# Substitutions in a nanobody against a phage VRR-NUC domain protein

The target was a VRR-NUC domain containing protein from an uncultured Caudovirales phage.

Target sequence: MEMTESEFKDIIIAVAKRYGWLIHHDLPAQNSRGRWGTHIQGDVGFPDLVLLHPVSGKLYIVELKSDKGKLTPGQKRWMMAFENAGIYNTVLKPNDMEYALYLLTNHQI

Starting nanobody, numbered sequentially along the chain: QVQLQESGGGLVQPGGSLRLSCAASGSIYYVLESGWYRQTPGNQRELVATITPFGKMEYADSLKGRFTISRENAENTVYLQMNSLKPEDTAIYYCKYVLLIAGANEGDYWGQGTQVTVSS

Co-folded model of the target and the binder:
């Protein structure tokens, strides 16, 4: 089963919503010339998702990739900085689906 | 697209045992949760037990020790072993699946229910 990053993200968001996670993520938007991009202010490469469970207090900073996807230099910089700050962060790919579903459904109050 | 097949209900004497089963089939991407609920006339459906694919189980407090939920991953089948049955366990028992189907579609899927009657 080959899955795009966008398809994987949609699944993760749907399951996270089901199980009560607060979700922050960026959506691409078309500019006035029809080109797709993410409107940001600051350093590029911020992780795709922030998942915070308001009851349990679990926090996941997650970069999503297709199975063949690689981290950009900006993404690596952000993830190292989160790690240096003592904040858990991870990369998830479609091949990690069962682990991802475990994280989302194992949110224990 | 998704079909649930329940079985195992019926009439049993107090102190007896029954094993319910519920097999899910069709276009299922992932099983997120499965479980059993029950309902008596005039009351809302109440939780009996749930289980996740990773083995996490939850039971209604009043039923701990008498009922055991389990699942067979290869066949998407959930079981409820009911022991030491009492007349107050008489109800319609419904299996429930929380499923991810086609892409990002998640939802609740309910069986049609099976009657369990505990009477001497």
């Amino acid at each position: 089963m080959e899955m795009t990053e966008s398809e994987f993200k949609d699944i993760i968001i749907a399951v996270a919503k089901r199980y009560g996670w607060l979700i922050h993520h960026d959506l691409p938007a078309q500019n006035s010339r029809g080109r797709w991009g993410t409107h940001i202010q600051g350093d590029v490469g911020f992780p795709d998702l922030v998942l915070l469970h308001p009851v349990s207090g679990k926090l996941y900073i997650v970069e999503l990739k297709s199975d063949k996807g690689k981290l950009t230099p900006g993404q690596k910089r952000w993830m190292m900085a989160f790690e240096n700050a003592g904040i858990y962060n991870t990369v998830l790919k479609p091949n990690d689906m069962e682990y991802a579903l475990y994280l989302l459904t194992n949110h224990q109050i | 697209q998704v079909q649930l097949q329940e079985s195992g209900g019926g009439l049993v004497q107090p102190g007896g045992s029954l094993r319910l089963s519920c097999a899910a089939s069709g276009s299922i991407y992932y099983v997120l949760e499965s479980g059993w609920y029950r309902q008596t006339p005039g009351n809302q459906r109440e939780l009996v037990a749930t289980i996740t694919p990773f083995g996490k189980m939850e039971y209604a407090d009043s039923l701990k020790g008498r009922f055991t939920i389990s699942r067979e991953n290869a066949e998407n089948t959930v079981y409820l072993q009911m022991n030491s049955l009492k007349p107050e366990d008489t109800a319609i028992y419904y299996c429930k699946y929380v499923l991810l189907i086609a892409g990002a579609n998640e939802g609740d899927y309910w069986g049609q229910g099976t009657q369990v009657t505990v009477s001497s």

Nothing was tested at the bench, and every structure and change in binding described here is a model's prediction.

## Tyr30 to Arg

With Tyr30 to Arg in CDR1, the binder was predicted to bind about as well as before. The tyrosine had rested against target Met97 and Leu101. Arginine kept the Leu101 contact, gave up Met97 and formed a salt bridge with target Glu98. Its long stem and charged tip may have compensated for the lost ring. The starting design remained the parent.

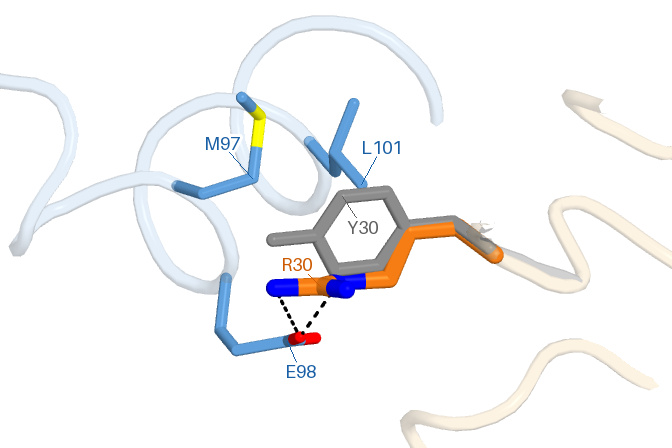
Tyr30 to Arg beside target Met97, Glu98 and Leu101, with the old side chain gray, the new one orange and target residues blue. Dashes in these pictures mark polar contacts in a single prediction; only those that persist from model to model count as bonds in the text.

## Leu32 to Phe

When Leu32 to Phe was introduced into CDR1, predicted binding was greatly weakened. Leucine had lain against Val15 and Leu101, hydrophobic residues on two target helices. The mutant could not be placed reliably on the target, so its contacts were unknown. A rigid ring may have fitted this spot poorly, and leucine was retained.

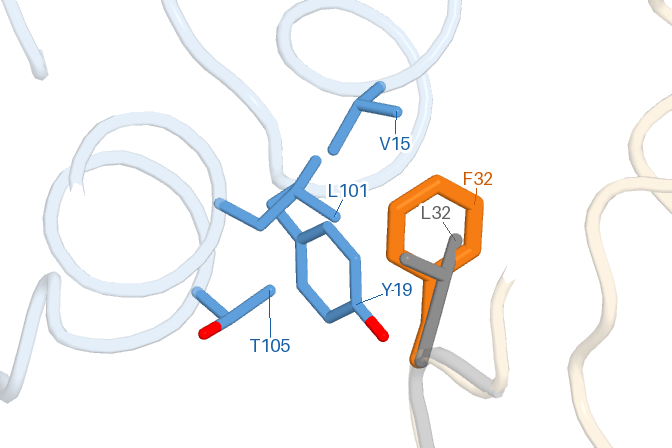
Leu32 to Phe, laid onto the parent's pose, near target Val15, Tyr19, Leu101 and Thr105.

## Tyr30 to Phe, Val98 to Glu and Glu106 to Ser

Together, Tyr30 to Phe, Val98 to Glu and Glu106 to Ser made the binder far less sticky in the model. In the parent, CDR3 residues Val98 and Glu106 both touched target Arg18, the glutamate through a salt bridge. The mutant removed that partner, added a charge at position 98 and took the hydroxyl from the CDR1 tyrosine. No dependable complex emerged to separate these effects, and all three were dropped.

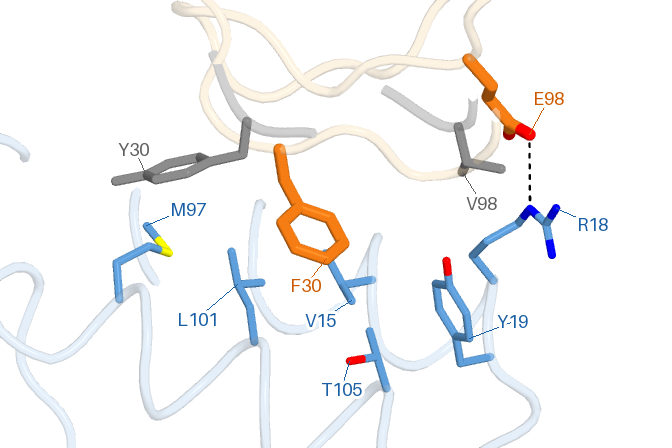
Tyr30 to Phe and Val98 to Glu, with target Val15, Arg18, Tyr19, Met97 and Leu101.

## Pro53 to Met

With Pro53 to Met in CDR2, the binder was expected to bind better. Proline had made no lasting contact, whereas methionine reached target Glu98 and Leu101. Binder Glu106 also picked up a contact with target Ala14. The longer, flexible side chain probably helped by covering more of the hydrophobic surface around target Leu101. This mutant became the parent.

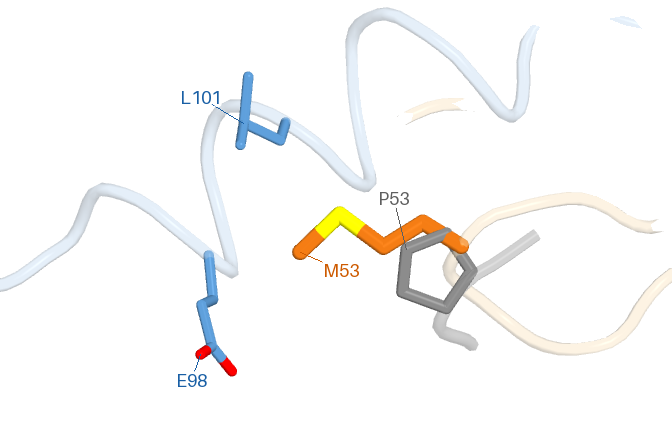
Pro53 to Met beside target Glu98 and Leu101.

## Tyr30 to Lys, Lys56 to Ser and Asp108 to Glu

Introducing Tyr30 to Lys, Lys56 to Ser and Asp108 to Glu sharply weakened computed binding. Tyr30 had covered target Met97 and Leu101, Lys56 in CDR2 had hydrogen-bonded to target Gln108, and Asp108 in CDR3 had paired with target Arg18. The mutant's position on the target was uncertain. Altering all three interactions may have been too much, but no single substitution could be blamed. The parent was kept.

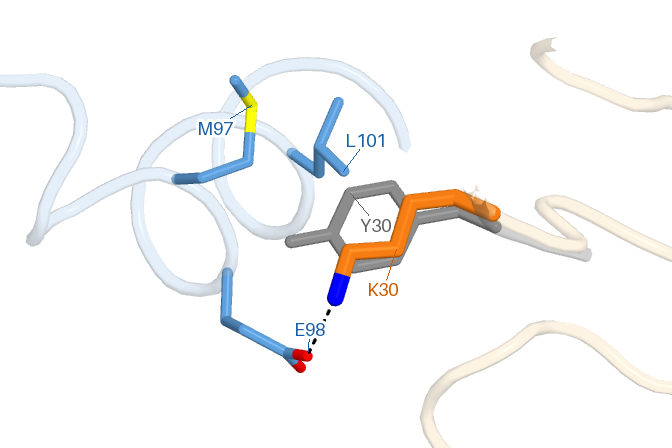
Tyr30 to Lys near target Met97, Glu98 and Leu101.

## Tyr30 to Ser, Val98 to Ile and Ala104 to Arg

The combination of Tyr30 to Ser, Val98 to Ile and Ala104 to Arg left the binder much less sticky by prediction. Serine removed the ring that had met target Met97 and Leu101, and isoleucine added a carbon beside target Arg18. Arginine put a long, charged chain where CDR3's small Ala104 had sat against target Asp10 and Ile11. Lost packing or crowding was plausible, but no trustworthy complex was available to tell. None was carried forward.

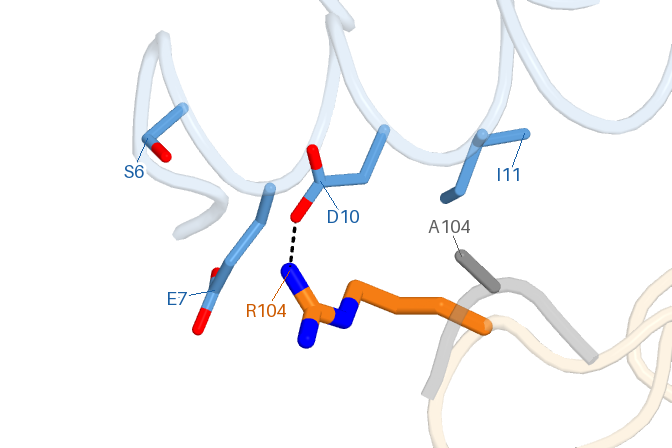
Ala104 to Arg near target Ser6, Glu7, Asp10 and Ile11.

## Ala104 to Tyr

With Ala104 to Tyr alone, the binder was predicted to bind worse. Tyrosine kept alanine's contact with target Ile11 but left Asp10 and extended toward Met3 and Glu7. Binder Glu106 lost touch with target Ala14. The large ring may have kept CDR3 from settling against the helix, so alanine stayed.

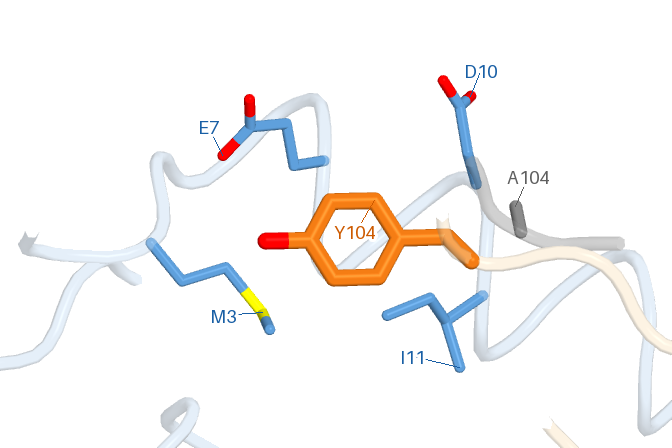
Ala104 to Tyr among target Met3, Glu7, Asp10 and Ile11.

## Leu100 to Glu

When Leu100 to Glu entered CDR3, modelled binding fell steeply. Leucine had covered target Ile11 and Val15, which lie one helical turn apart. The mutant had no convincing docked position. Burying a carboxylate against these nonpolar groups would probably strip away its water without supplying a partner. The substitution was rejected.

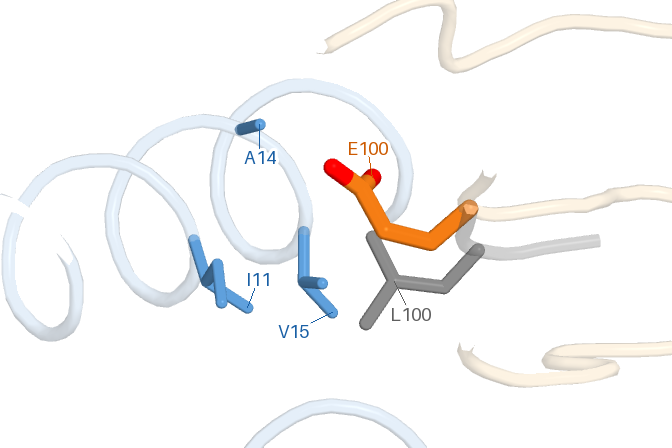
Leu100 to Glu near target Ile11, Ala14 and Val15.

## Ile101 to Leu

Ile101 to Leu, in the binder's CDR3, made it stickier toward the target in the prediction. Neither side chain touched the target consistently, so the contacts did not explain the gain. Moving the branch away from the backbone may have eased the loop into a suitable shape. This mutant became the parent.

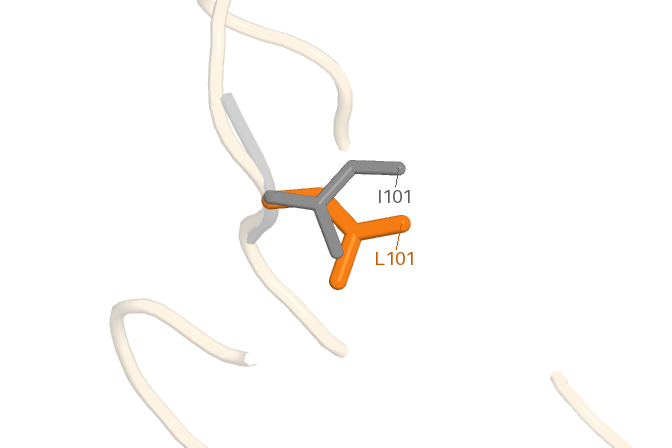
Binder Ile101 to Leu, with no target residue close enough to be drawn.

## Ala104 to Met

With Ala104 to Met, the binder was expected to bind far worse. Methionine touched target Met3 and Ile11 but lost Asp10. Nearby, binder Leu100 came away from target Val15, and binder Glu106 from target Ala14. As with tyrosine, a larger side chain seemed to reach new surface at the expense of the loop's close fit. Alanine was again retained.

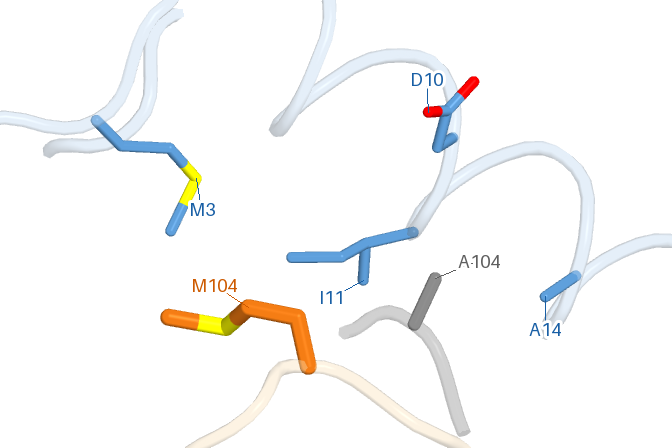
Ala104 to Met near target Met3, Asp10, Ile11 and Ala14.

## Val98 to Glu

Introducing Val98 to Glu into the parent greatly weakened predicted binding. Valine had simply leaned on target Arg18, while glutamate formed a salt bridge with it and a hydrogen bond to target Tyr19. However, binder Leu32 and Leu100 both lost their hold on target Val15. The new polar bonds apparently could not repay the disturbed hydrophobic packing and the cost of dehydrating a charge. The parent stood.

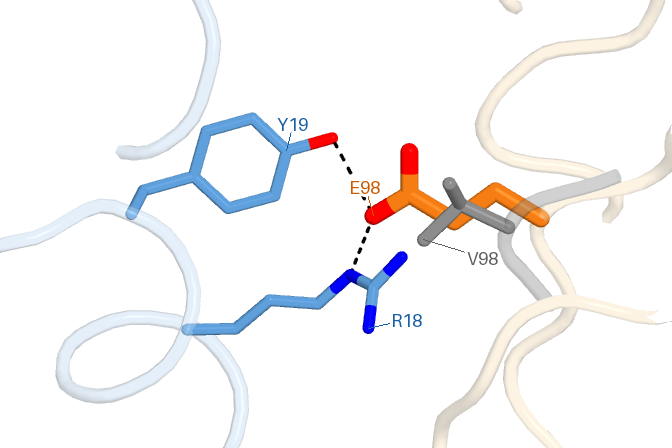
Val98 to Glu beside target Arg18 and Tyr19.

## Val98 to Ile, Asn105 to Ser and Glu106 to Val

Val98 to Ile, Asn105 to Ser and Glu106 to Val, all in CDR3, together made the binder stickier in the model. Isoleucine extended the contact at position 98 from target Arg18 to Tyr19. Val106 gave up the salt bridge to Arg18 but still lay against that residue and Ala14, and also reached target Val15. Position 105 made no persistent contact before or after, while binder Phe54 gained one with target Glu98.

Broader nonpolar coverage of the helix may have outweighed the lost ion pair, although no substitution could be credited alone. All three passed into the new parent.

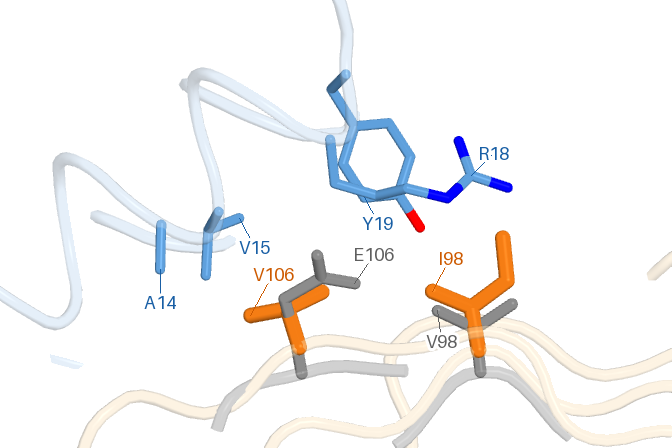
Glu106 to Val and Val98 to Ile against target Ala14, Val15, Arg18 and Tyr19.

## Tyr30 to Val, Phe54 to Ser and Val106 to Trp

With Tyr30 to Val, Phe54 to Ser and Val106 to Trp, the binder was computed to bind worse. Val30 kept target Leu101 but lost Met97 and Glu98. Ser54 in CDR2 left target Glu98 and Leu101, touching Tyr102 and Asn106. Trp106 met the same target residues as valine had, and surrounding contacts shifted. Removing two rings from around target Leu101 was a plausible cause, though tryptophan's bulk could also have mattered. The parent was unchanged.

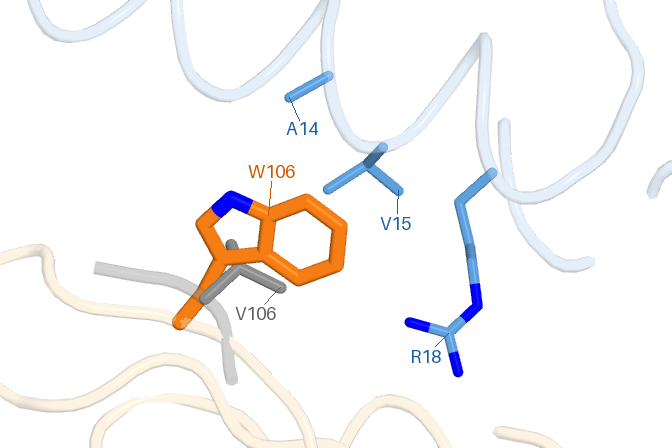
Val106 to Trp, with the old binder laid onto the new pose, beside target Ala14, Val15 and Arg18.

## Glu33 to Met

When Glu33 to Met was introduced into CDR1, predicted binding was essentially unchanged. Both side chains only grazed target Tyr19, which probably explained why exchanging a charge for a nonpolar group mattered so little. The parent kept its glutamate.

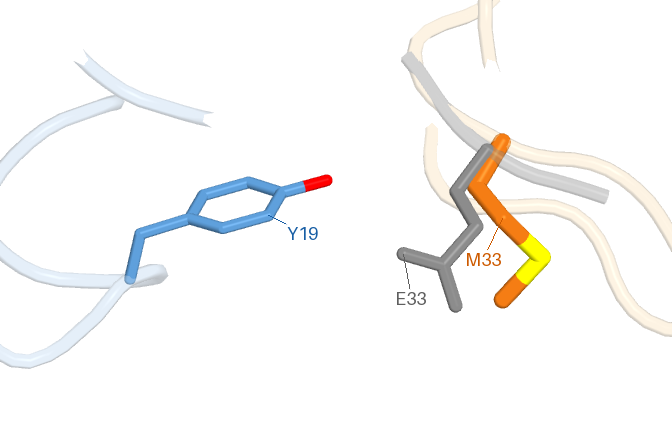
Glu33 to Met near target Tyr19.

## Leu32 to Asp

Leu32 to Asp left the binder far less sticky by prediction. Leucine's contacts with target Val15 and Leu101 gave way to a complex that could not be modelled with confidence. A short, charged side chain was probably a poor match for these hydrophobic neighbors. Since phenylalanine had also fared badly, the site seemed to select for shape as well as nonpolar character. Leucine stayed.

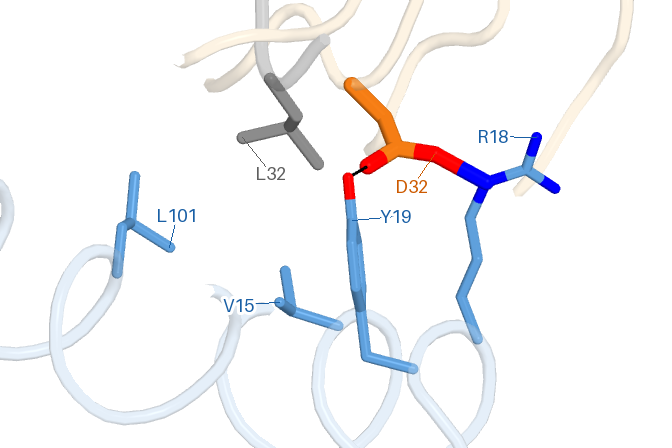
Leu32 to Asp near target Val15, Arg18, Tyr19 and Leu101.

## Leu100 to Arg

With Leu100 to Arg, the binder was expected to bind much worse. No reliable arrangement replaced the one in which leucine covered target Ile11 and Val15. Charges of both signs had now fared poorly here, suggesting that this patch needed a nonpolar partner. The substitution was discarded.

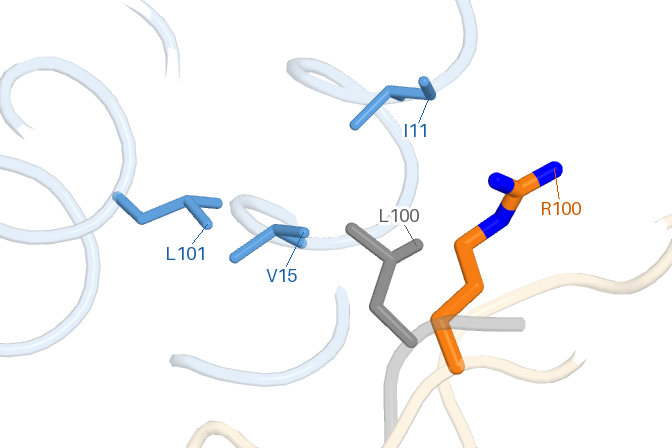
Leu100 to Arg, laid onto the parent's pose, near target Ile11, Val15 and Leu101.

## Leu32 to Val, Phe54 to Ile and Asp108 to Glu

Introducing Leu32 to Val, Phe54 to Ile and Asp108 to Glu severely weakened modelled binding. Val32 touched target Tyr19 instead of Val15 and Leu101. Ile54 kept target Tyr102 and reached Asn106, but lost Glu98 and Leu101. Binder Glu108 only brushed target Arg18, where aspartate had made a salt bridge. Each substitution preserved the general chemistry, so altered length and shape probably spoiled the fit, in unknown shares. None was kept.

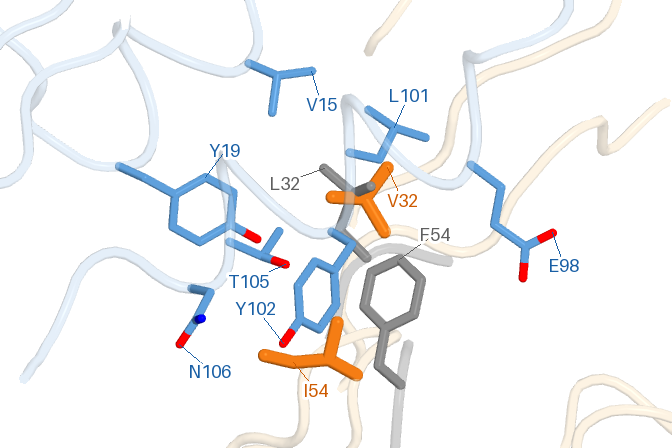
Phe54 to Ile and Leu32 to Val, with target Val15, Tyr19, Glu98, Leu101, Tyr102 and Asn106.

## Tyr30 to Val, Lys56 to Leu and Val106 to Ser

Tyr30 to Val, Lys56 to Leu and Val106 to Ser made the binder much less sticky in the prediction. Val30 again held only target Leu101, and Leu56 lost lysine's contact with target Gln108. Ser106 scarcely reached target Ala14, where valine had covered Ala14, Val15 and Arg18. Contact thinned in all three CDRs, which probably accounted for the combined loss. The parent was retained.

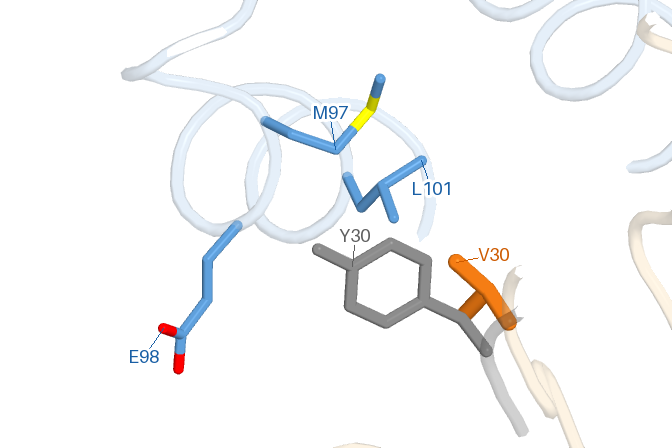
Tyr30 to Val near target Met97, Glu98 and Leu101.

## Tyr30 to Phe, Leu32 to Phe and Ala104 to Phe

With Tyr30 to Phe, Leu32 to Phe and Ala104 to Phe, the binder was predicted to bind far worse. Phe30 kept only target Met97, while Phe32 still touched target Val15 and Leu101. Phe104 left target Asp10 for Met3 and Glu7, keeping Ile11, and binder Tyr29 lost target Met3 and Ile11. Crowding seemed likely, since enlarging position 32 or 104 alone had already been unfavorable. The mutant was set aside.

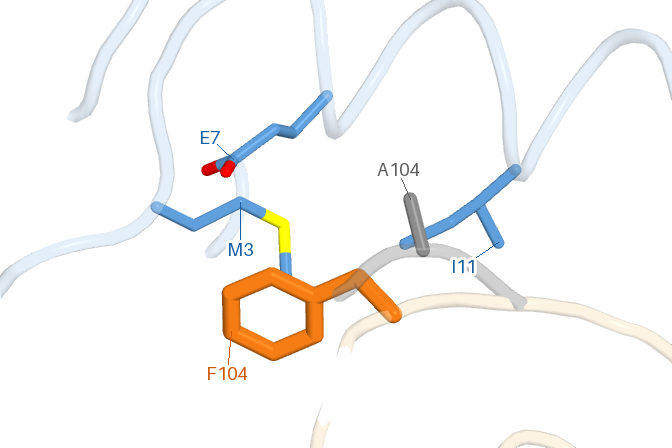
Ala104 to Phe, with the old binder laid onto the new pose, near target Met3, Glu7 and Ile11.

## The resulting design

The best design carried Pro53 to Met, Val98 to Ile, Ile101 to Leu, Asn105 to Ser and Glu106 to Val. It was predicted to bind far better than the starting nanobody, with a confidently modelled interface.

Final sequence: QVQLQESGGGLVQPGGSLRLSCAASGSIYYVLESGWYRQTPGNQRELVATITMFGKMEYADSLKGRFTISRENAENTVYLQMNSLKPEDTAIYYCKYILLLAGASVGDYWGQGTQVTVSS

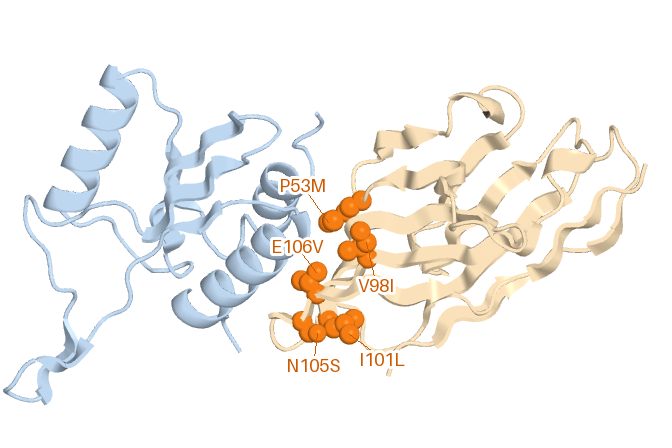
The whole final complex, with the target pale blue, the binder pale orange and side chains that differ from the start as orange spheres.

## What the predictions favored

The predictions favored close nonpolar packing across two target helices. At the center, binder Leu32 spanned target Val15 and Leu101, and binder Leu100 covered target Ile11 and Val15. Every replacement tried for either leucine came with much weaker predicted binding.

Around target Leu101, the preferred design used Tyr30, Met53 and Phe54, although arginine was tolerated at binder position 30. Along the other helix it used aliphatic Ile98 and Val106, which were adopted together, and a small Ala104 against target Asp10 and Ile11. Binder Asp108 paired with target Arg18, while Tyr29 and Lys56 touched target Met3 and Gln108, respectively; none of these three was changed alone. Leucine was preferred to isoleucine at binder position 101 despite making no direct contact.

The predictions argued against charge at binder positions 32 and 100, glutamate at 98, a ring at 32 and bulk at 104. They also disfavored new salt bridges or longer reach wherever these came at the cost of packing around target Val15.